User: The target is a YdhG-like domain-containing protein from a Bacteroidia bacterium: MNEKITDYIKNAPPGHREILEVLRGLILETVEGVVEEYKWRRPVFVKGSEFAYLRDASKHVALGFYKGHLLEDQKGLLEGEGIEMRHIKFHKLEDIDREQLKKWIAAASLG
The starting binder is this nanobody: DVQLVESGGGLVQPGGSLRLSCAASESLANFNVMAWYRQGPGEQRELVAVINSKGSTAYADSVKGRFTISRDNAKNMVYLLMSNLRPEDTAVYYCNRPNVDPWGQGTQVTVSS

Predicted structure:
Amino acid sequence: MNEKITDYIKNAPPGHREILEVLRGLILETVEGVVEEYKWRRPVFVKGSEFAYLRDASKHVALGFYKGHLLEDQKGLLEGEGIEMRHIKFHKLEDIDREQLKKWIAAASLG
Amino acid sequence: DVQLVESGGGLVQPGGSLRLSCAASESLANFNVMAWYRQGPGEQRELVAVINSKGSTAYADSVKGRFTISRDNAKNMVYLLMSNLRPEDTAVYYCNRPNVDPWGQGTQVTVSS
């Protein structure tokens, strides 16, 4: 567990803190051999290369995927205007669909 | 419903090559991401390779450098070129859109000396 990421989560507003904890846990349980790094002022998750990040924004928590253009998104839940990066926003714990996120996290971690 | 039919499997010696084909019943231009999966004996189905409509690809670590996914939208085909095959590549191989049911019958690849 990276101490800078733990501190990042603890410093988040209470509602965001719980979301961040669930998302961090889900990433670590889904992908074997993940390295946690704190860079670009946020938690970043690495397996070979950076594949995901967490961001505590003022009104939501974001889970981002650096290779988001390779994720299947039938419901149009992923946001982002760039060529590759996509993200999804969470305002409350009930927004977290663990089954869908596990699938995206696993696919995003491919090299 | 779109039908996806896998073919090209067979028995091959270690170090050999095979090209798997996936024929779609309708235009691949309707789909962004296509994928190959495999399922070995007693194992869960695992994601092997993905390709999007712009040709960007990604691979599982176990096959990177040995397998190449490609697509030909004009022929409604997705391919998996497998080279330097190993016994652990033995599996039924499936083509699909990621996380979409149902699955086809797949094509068996057996790598044995």
Where do they meet?

Advisor: The site spans the target's helical His69, Leu70, Lys103, Ala106 and Ala107 and its loop residues Lys47, Leu71, Glu72, Gln74, Leu110 and Gly111. Numbering is sequential along each chain, with no antibody scheme. All structures and binding effects here are model predictions, and experiments might disagree. Each variant is compared with the reference, the best design so far.

User: Binder Asn52, in CDR2, hydrogen-bonds to the target's His69 backbone and rests against Leu70. Tell me whether Asn52Gly affects predicted binding.

Advisor: It seems to: binding weakens, and no reliable pose emerges. Glycine has no side chain to make either contact, which likely explains the loss.

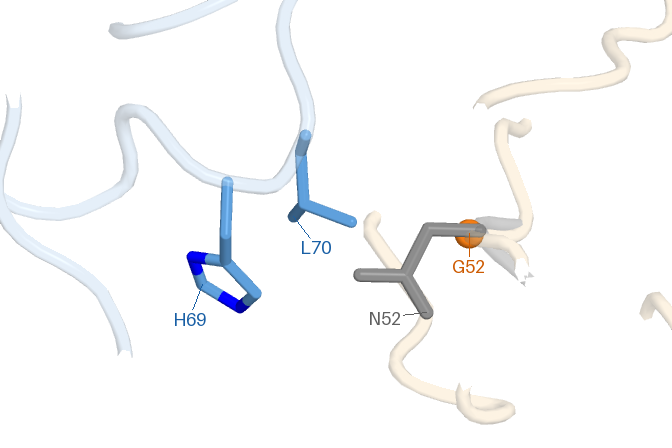
Asn52Gly laid onto the earlier pose near His69 and Leu70, with the old side chain gray, the new residue orange and target residues blue. The close-ups each come from a single predicted structure, whose polar contacts are dashed; the text follows the consensus of the predictions, so the two can differ.

User: Thr57, in CDR2, grazes target Leu70. With only Thr57Tyr changed, would predicted binding stay the same?

Advisor: No, it would increase, so this becomes the reference. Tyr57 also just grazes Leu70, but binder Asp61 gains a salt bridge with target Lys47. The benefit may be indirect.

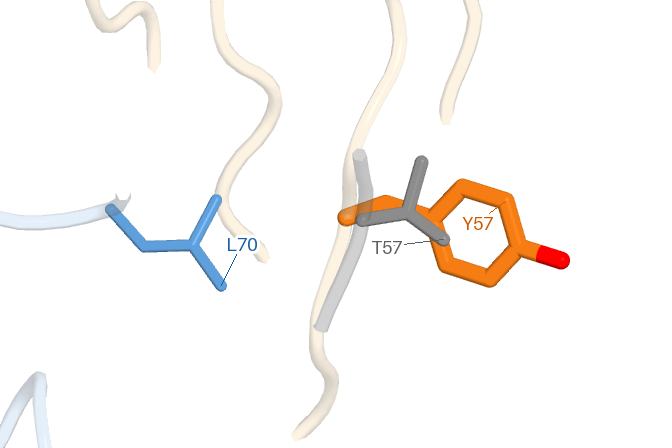
Thr57Tyr beside target Leu70.

User: Val33, in CDR1, lies against target Leu70. Is Val33Thr harmful or helpful?

Advisor: Very harmful in the prediction, which settles on no clear pose. Threonine replaces a methyl with a hydroxyl, which may lack a partner in this setting.

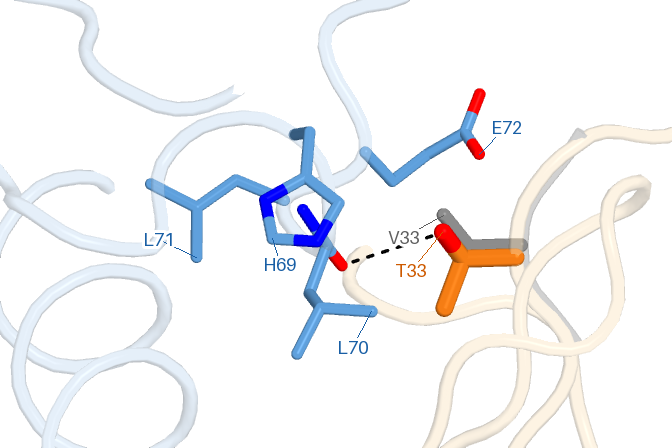
Val33Thr with target His69, Leu70, Leu71 and Glu72.

User: Asn99, in CDR3, leans on target Lys103. Does Asn99Gly help or hurt?

Advisor: Neither, as modelled, so the reference stays. Gly99 hardly reaches Lys103, suggesting that the asparagine's contact adds little.

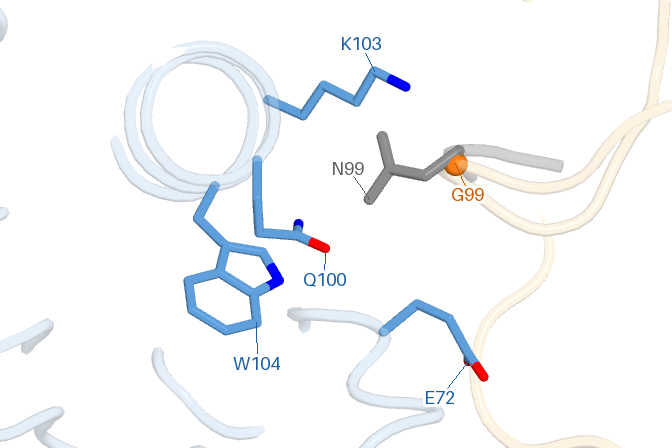
Asn99Gly with target Glu72, Lys103 and Trp104.

User: Asn32, in CDR1, brushes target His69. Rank Asn32Leu against the reference.

Advisor: The reference is predicted to bind far more strongly, and the variant's placement is uncertain. So light a contact doesn't explain that; perhaps the polar residue supports the loop's shape.

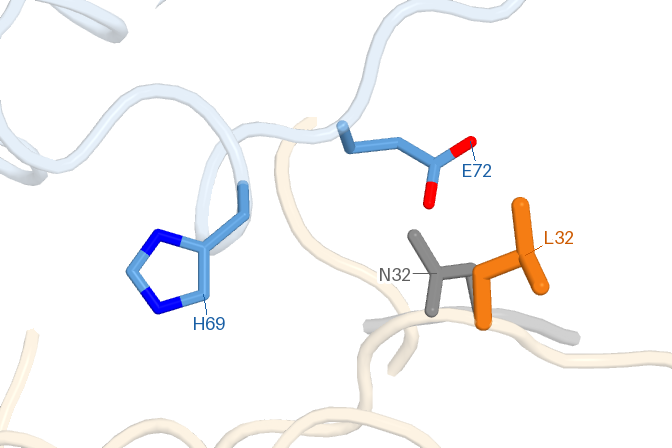
Asn32Leu with target His69 and Glu72.

User: Ala58, in CDR2, sits against target Leu110. Tell me whether Ala58Asp affects predicted binding.

Advisor: It seems to: binding falls sharply, with no dependable pose. A larger, charged group probably fits poorly against that hydrophobic side chain.

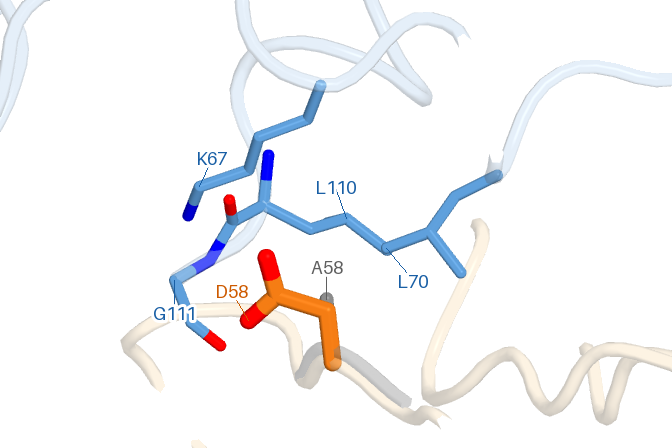
Ala58Asp laid onto the earlier pose near target Leu70, Leu110 and Gly111.

User: If Ala58Val were the only change at that Leu110 contact, would predicted binding stay the same?

Advisor: No, it would drop steeply, again without a clear pose. Valine is hydrophobic, so its failure points to limited room.

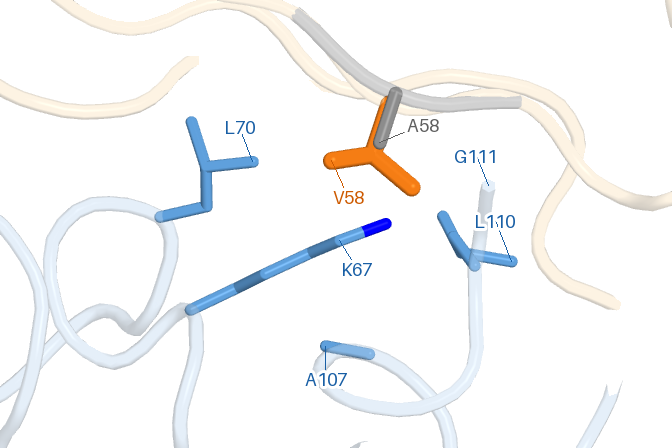
Ala58Val laid onto the earlier pose near target Leu70, Ala107 and Leu110.

User: Back at Asn99, which touches target Lys103, is Asn99Asp harmful or helpful?

Advisor: Harmful, by prediction. Asp99 still touches Lys103 but forms no salt bridge. Its charge may be unwelcome near the target's Glu72.

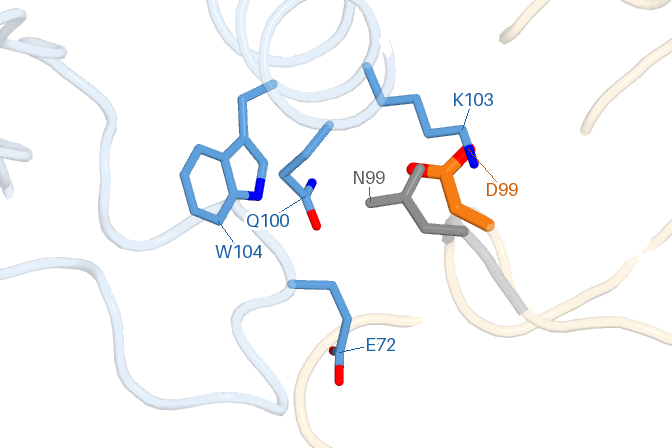
Asn99Asp with target Glu72 and Lys103.

User: Pro98, in CDR3, rests on target Glu72. Does Pro98Arg help or hurt?

Advisor: It is predicted to hurt badly, leaving no trustworthy pose. Arginine complements glutamate's charge, but it may be too long here, and binder Arg97 already pairs with Glu72.

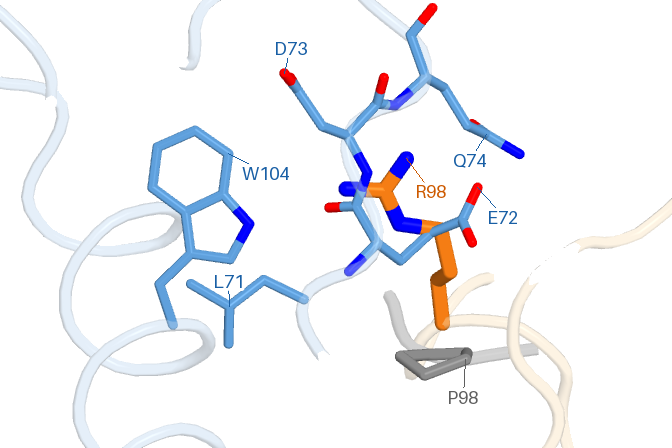
Pro98Arg laid onto the earlier pose near target Leu71, Glu72 and Asp73.

User: Rank Asn52Ser, at the contact with target His69 and Leu70, against the reference.

Advisor: The reference is far stronger in the prediction, and the variant has no settled pose. Serine can hydrogen-bond, but is probably too short to replace the amide.

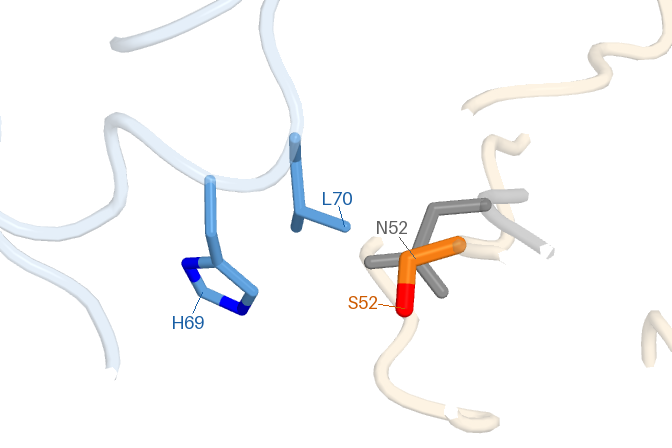
Asn52Ser with target His69 and Leu70.

User: Returning to Pro98 on target Glu72, tell me whether Pro98Gln affects predicted binding.

Advisor: It seems to: binding improves, and the swap joins Tyr57 in the reference. Gln98 hydrogen-bonds to the target backbone at Leu70 and Glu72 and contacts Leu71, Glu72 and Ala107. Its neutral amide likely suits those backbone groups.

Elsewhere, binder Val33 reaches target Leu71, Ala58 reaches Gly111, and Asn99 gains a backbone hydrogen bond to Lys103. The salt bridge from Asp61 to Lys47 disappears, so it seems dispensable.

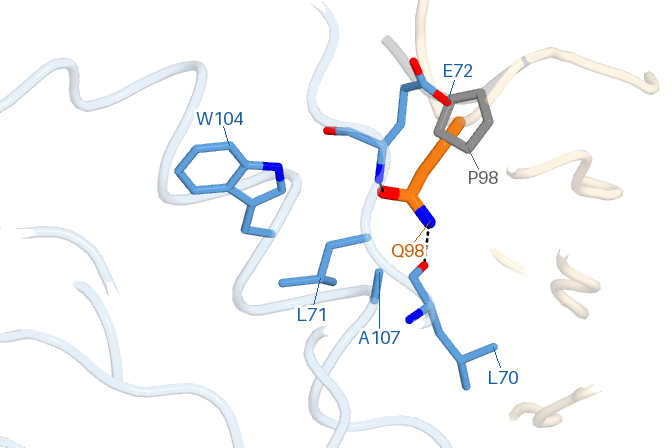
Pro98Gln with target Leu70, Leu71, Glu72 and Ala107.

User: Val33 now touches target Leu70, Leu71 and Glu72. With Val33Leu alone, would predicted binding stay the same?

Advisor: No, it would decrease greatly, and the pose becomes unreliable. Leucine is longer and branches farther out, probably crowding this spot.

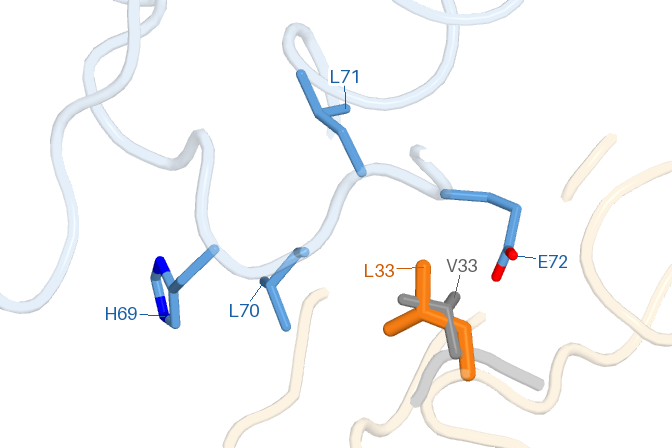
Val33Leu with target Leu70, Leu71 and Glu72.

User: Val33 has those same contacts, while Asn99 touches target Lys103 and bonds to it through its backbone. Are Val33Thr and Asn99Gly together harmful or helpful?

Advisor: Helpful, as computed, and both enter the reference. Thr33 trades valine's packing for a hydrogen bond to target Glu72, while Gly99 keeps the backbone bond. Neither swap helped singly before Gln98 arrived, so context seems to matter. This variant can't divide the credit.

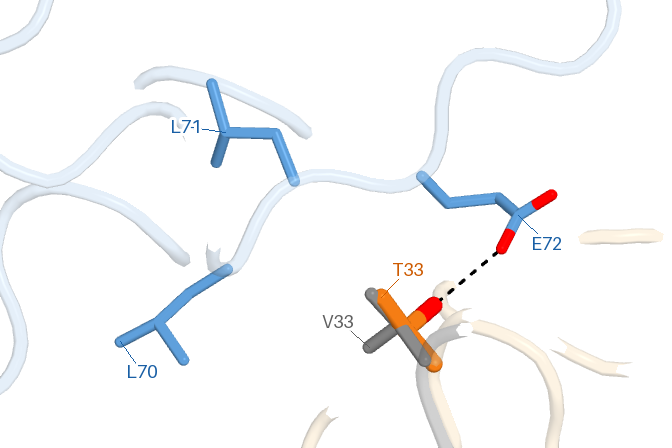
Val33Thr with target Leu70, Leu71 and Glu72.

User: Thr33 bonds to target Glu72, and Ala58 meets Leu110 and Gly111. Does Thr33Val with Ala58Tyr help or hurt?

Advisor: The pair is predicted to hurt severely, with no convincing pose. The bulky tyrosine is the likelier cause, given the other swaps at 58, though it isn't isolated here.

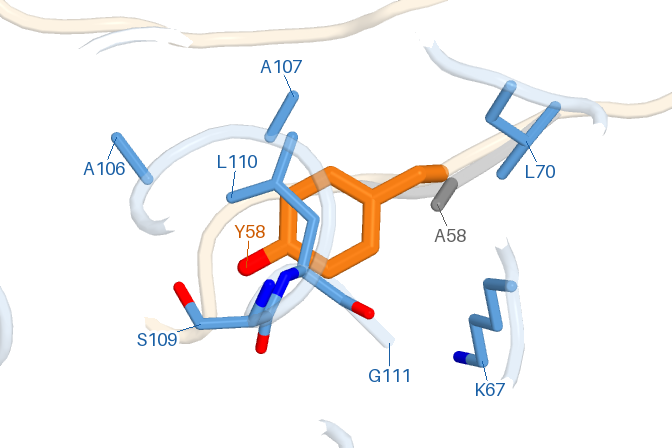
Ala58Tyr laid onto the earlier pose near target Ala107, Leu110 and Gly111.

User: Next to Ala58 on target Leu110 and Gly111, binder Tyr59 bonds to Gly111, backbone to backbone. Rank Ala58Met with Tyr59Ser against the reference.

Advisor: The reference is expected to bind much more strongly, and the variant finds no firm placement. Methionine may overfill the space, while losing the tyrosine ring could unsettle the strand. Either could be responsible.

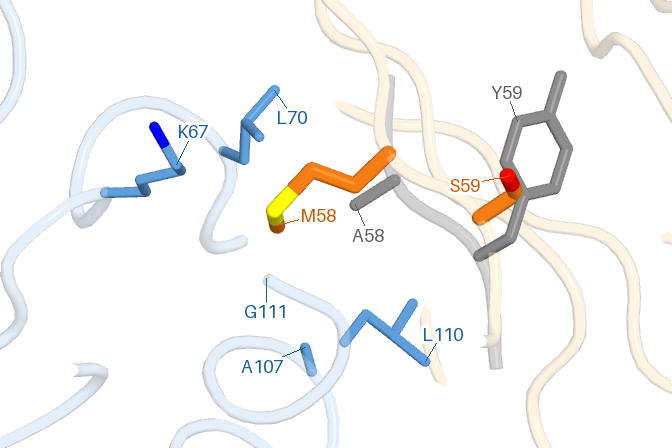
Ala58Met and Tyr59Ser with target Leu70, Leu110 and Gly111.

User: Asn52 bonds to target His69 and touches Leu70, which Tyr57 skims. Tell me whether Asn52Asp with Tyr57Leu affects predicted binding.

Advisor: It seems to: binding weakens. Asp52 keeps the Leu70 contact but loses the hydrogen bond, Leu57 skims Leu70, and binder Thr33 now touches it too. Aspartate lacks the amide's hydrogen-bond donor, a plausible cause, though removing Tyr57 may also contribute.

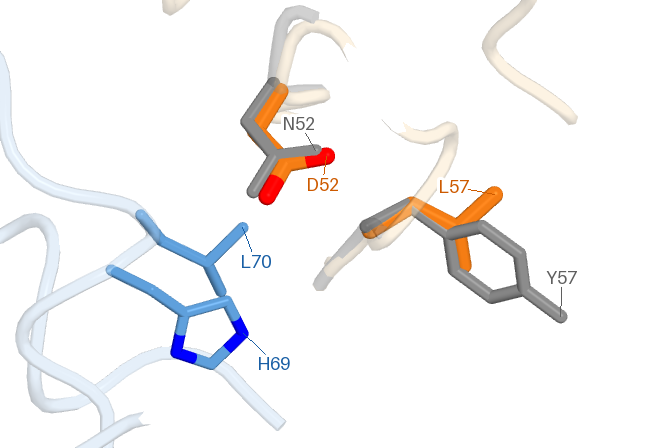
Asn52Asp and Tyr57Leu with target His69 and Leu70.

User: Thr33 hydrogen-bonds to target Glu72. If Thr33Val were the only difference, would predicted binding stay the same?

Advisor: Yes, roughly, so the reference keeps Thr33. Val33 contacts target Leu70, Leu71 and Glu72 and makes a backbone hydrogen bond to Glu72, while binder Gln98 loses touch with Leu71. Packing seems to compensate for the hydroxyl. This suggests that Gly99 supplied the earlier paired gain, and that Tyr58 caused the loss when paired with Val33.

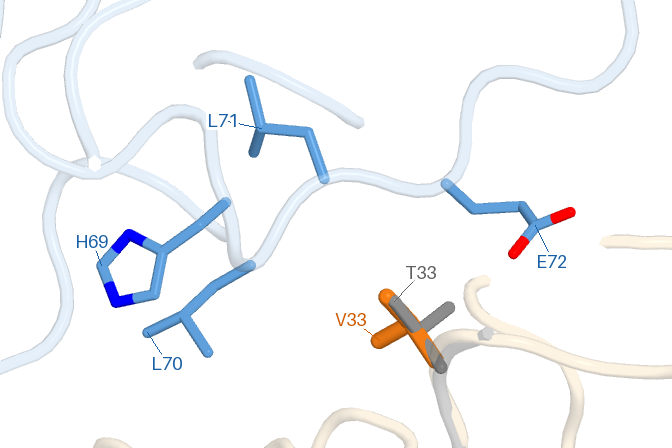
Thr33Val with target Leu70, Leu71 and Glu72.

User: Which design is best overall?

Advisor: The one carrying Val33Thr, Thr57Tyr, Pro98Gln and Asn99Gly: DVQLVESGGGLVQPGGSLRLSCAASESLANFNTMAWYRQGPGEQRELVAVINSKGSYAYADSVKGRFTISRDNAKNMVYLLMSNLRPEDTAVYYCNRQGVDPWGQGTQVTVSS
It is predicted to bind far better than the start, with moderate confidence in the interface.

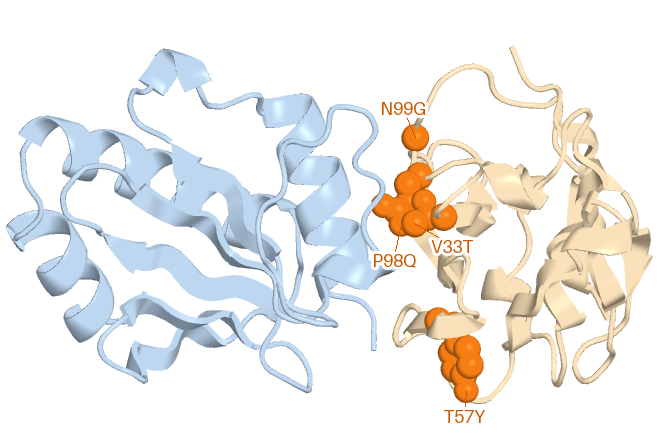
The final complex, with the target pale blue, the binder pale orange and side chains that differ from the start as orange spheres.

User: What does this target want from a binder?

Advisor: The predictions favor hydrophobic packing bordered by hydrogen bonds to the target's backbone. Binder Leu47, Val50 and Ala58 cover target Leu70, Ala107 and Leu110, while Tyr59 and Lys64 meet Gly111. Asn52 bonds to the His69 backbone, Gln98 to the backbone of Leu70 and Glu72, and Arg97 pairs with Glu72's charge. Leu47, Val50, Lys64 and Arg97 are never varied, so their importance is inferred from contacts alone.

The favored side chains are neutral amides at 52 and 98, alanine at 58, asparagine at 32, and tyrosine over threonine at 57. With Gln98 in place, glycine appears to suit 99, and alongside both, either valine or threonine fits 33.

The predictions argue against enlarging Ala58, shortening Asn52, or putting leucine at 32 or 33. They also disfavor Arg98 and Asp99, even though each has an opposite charge nearby on the target.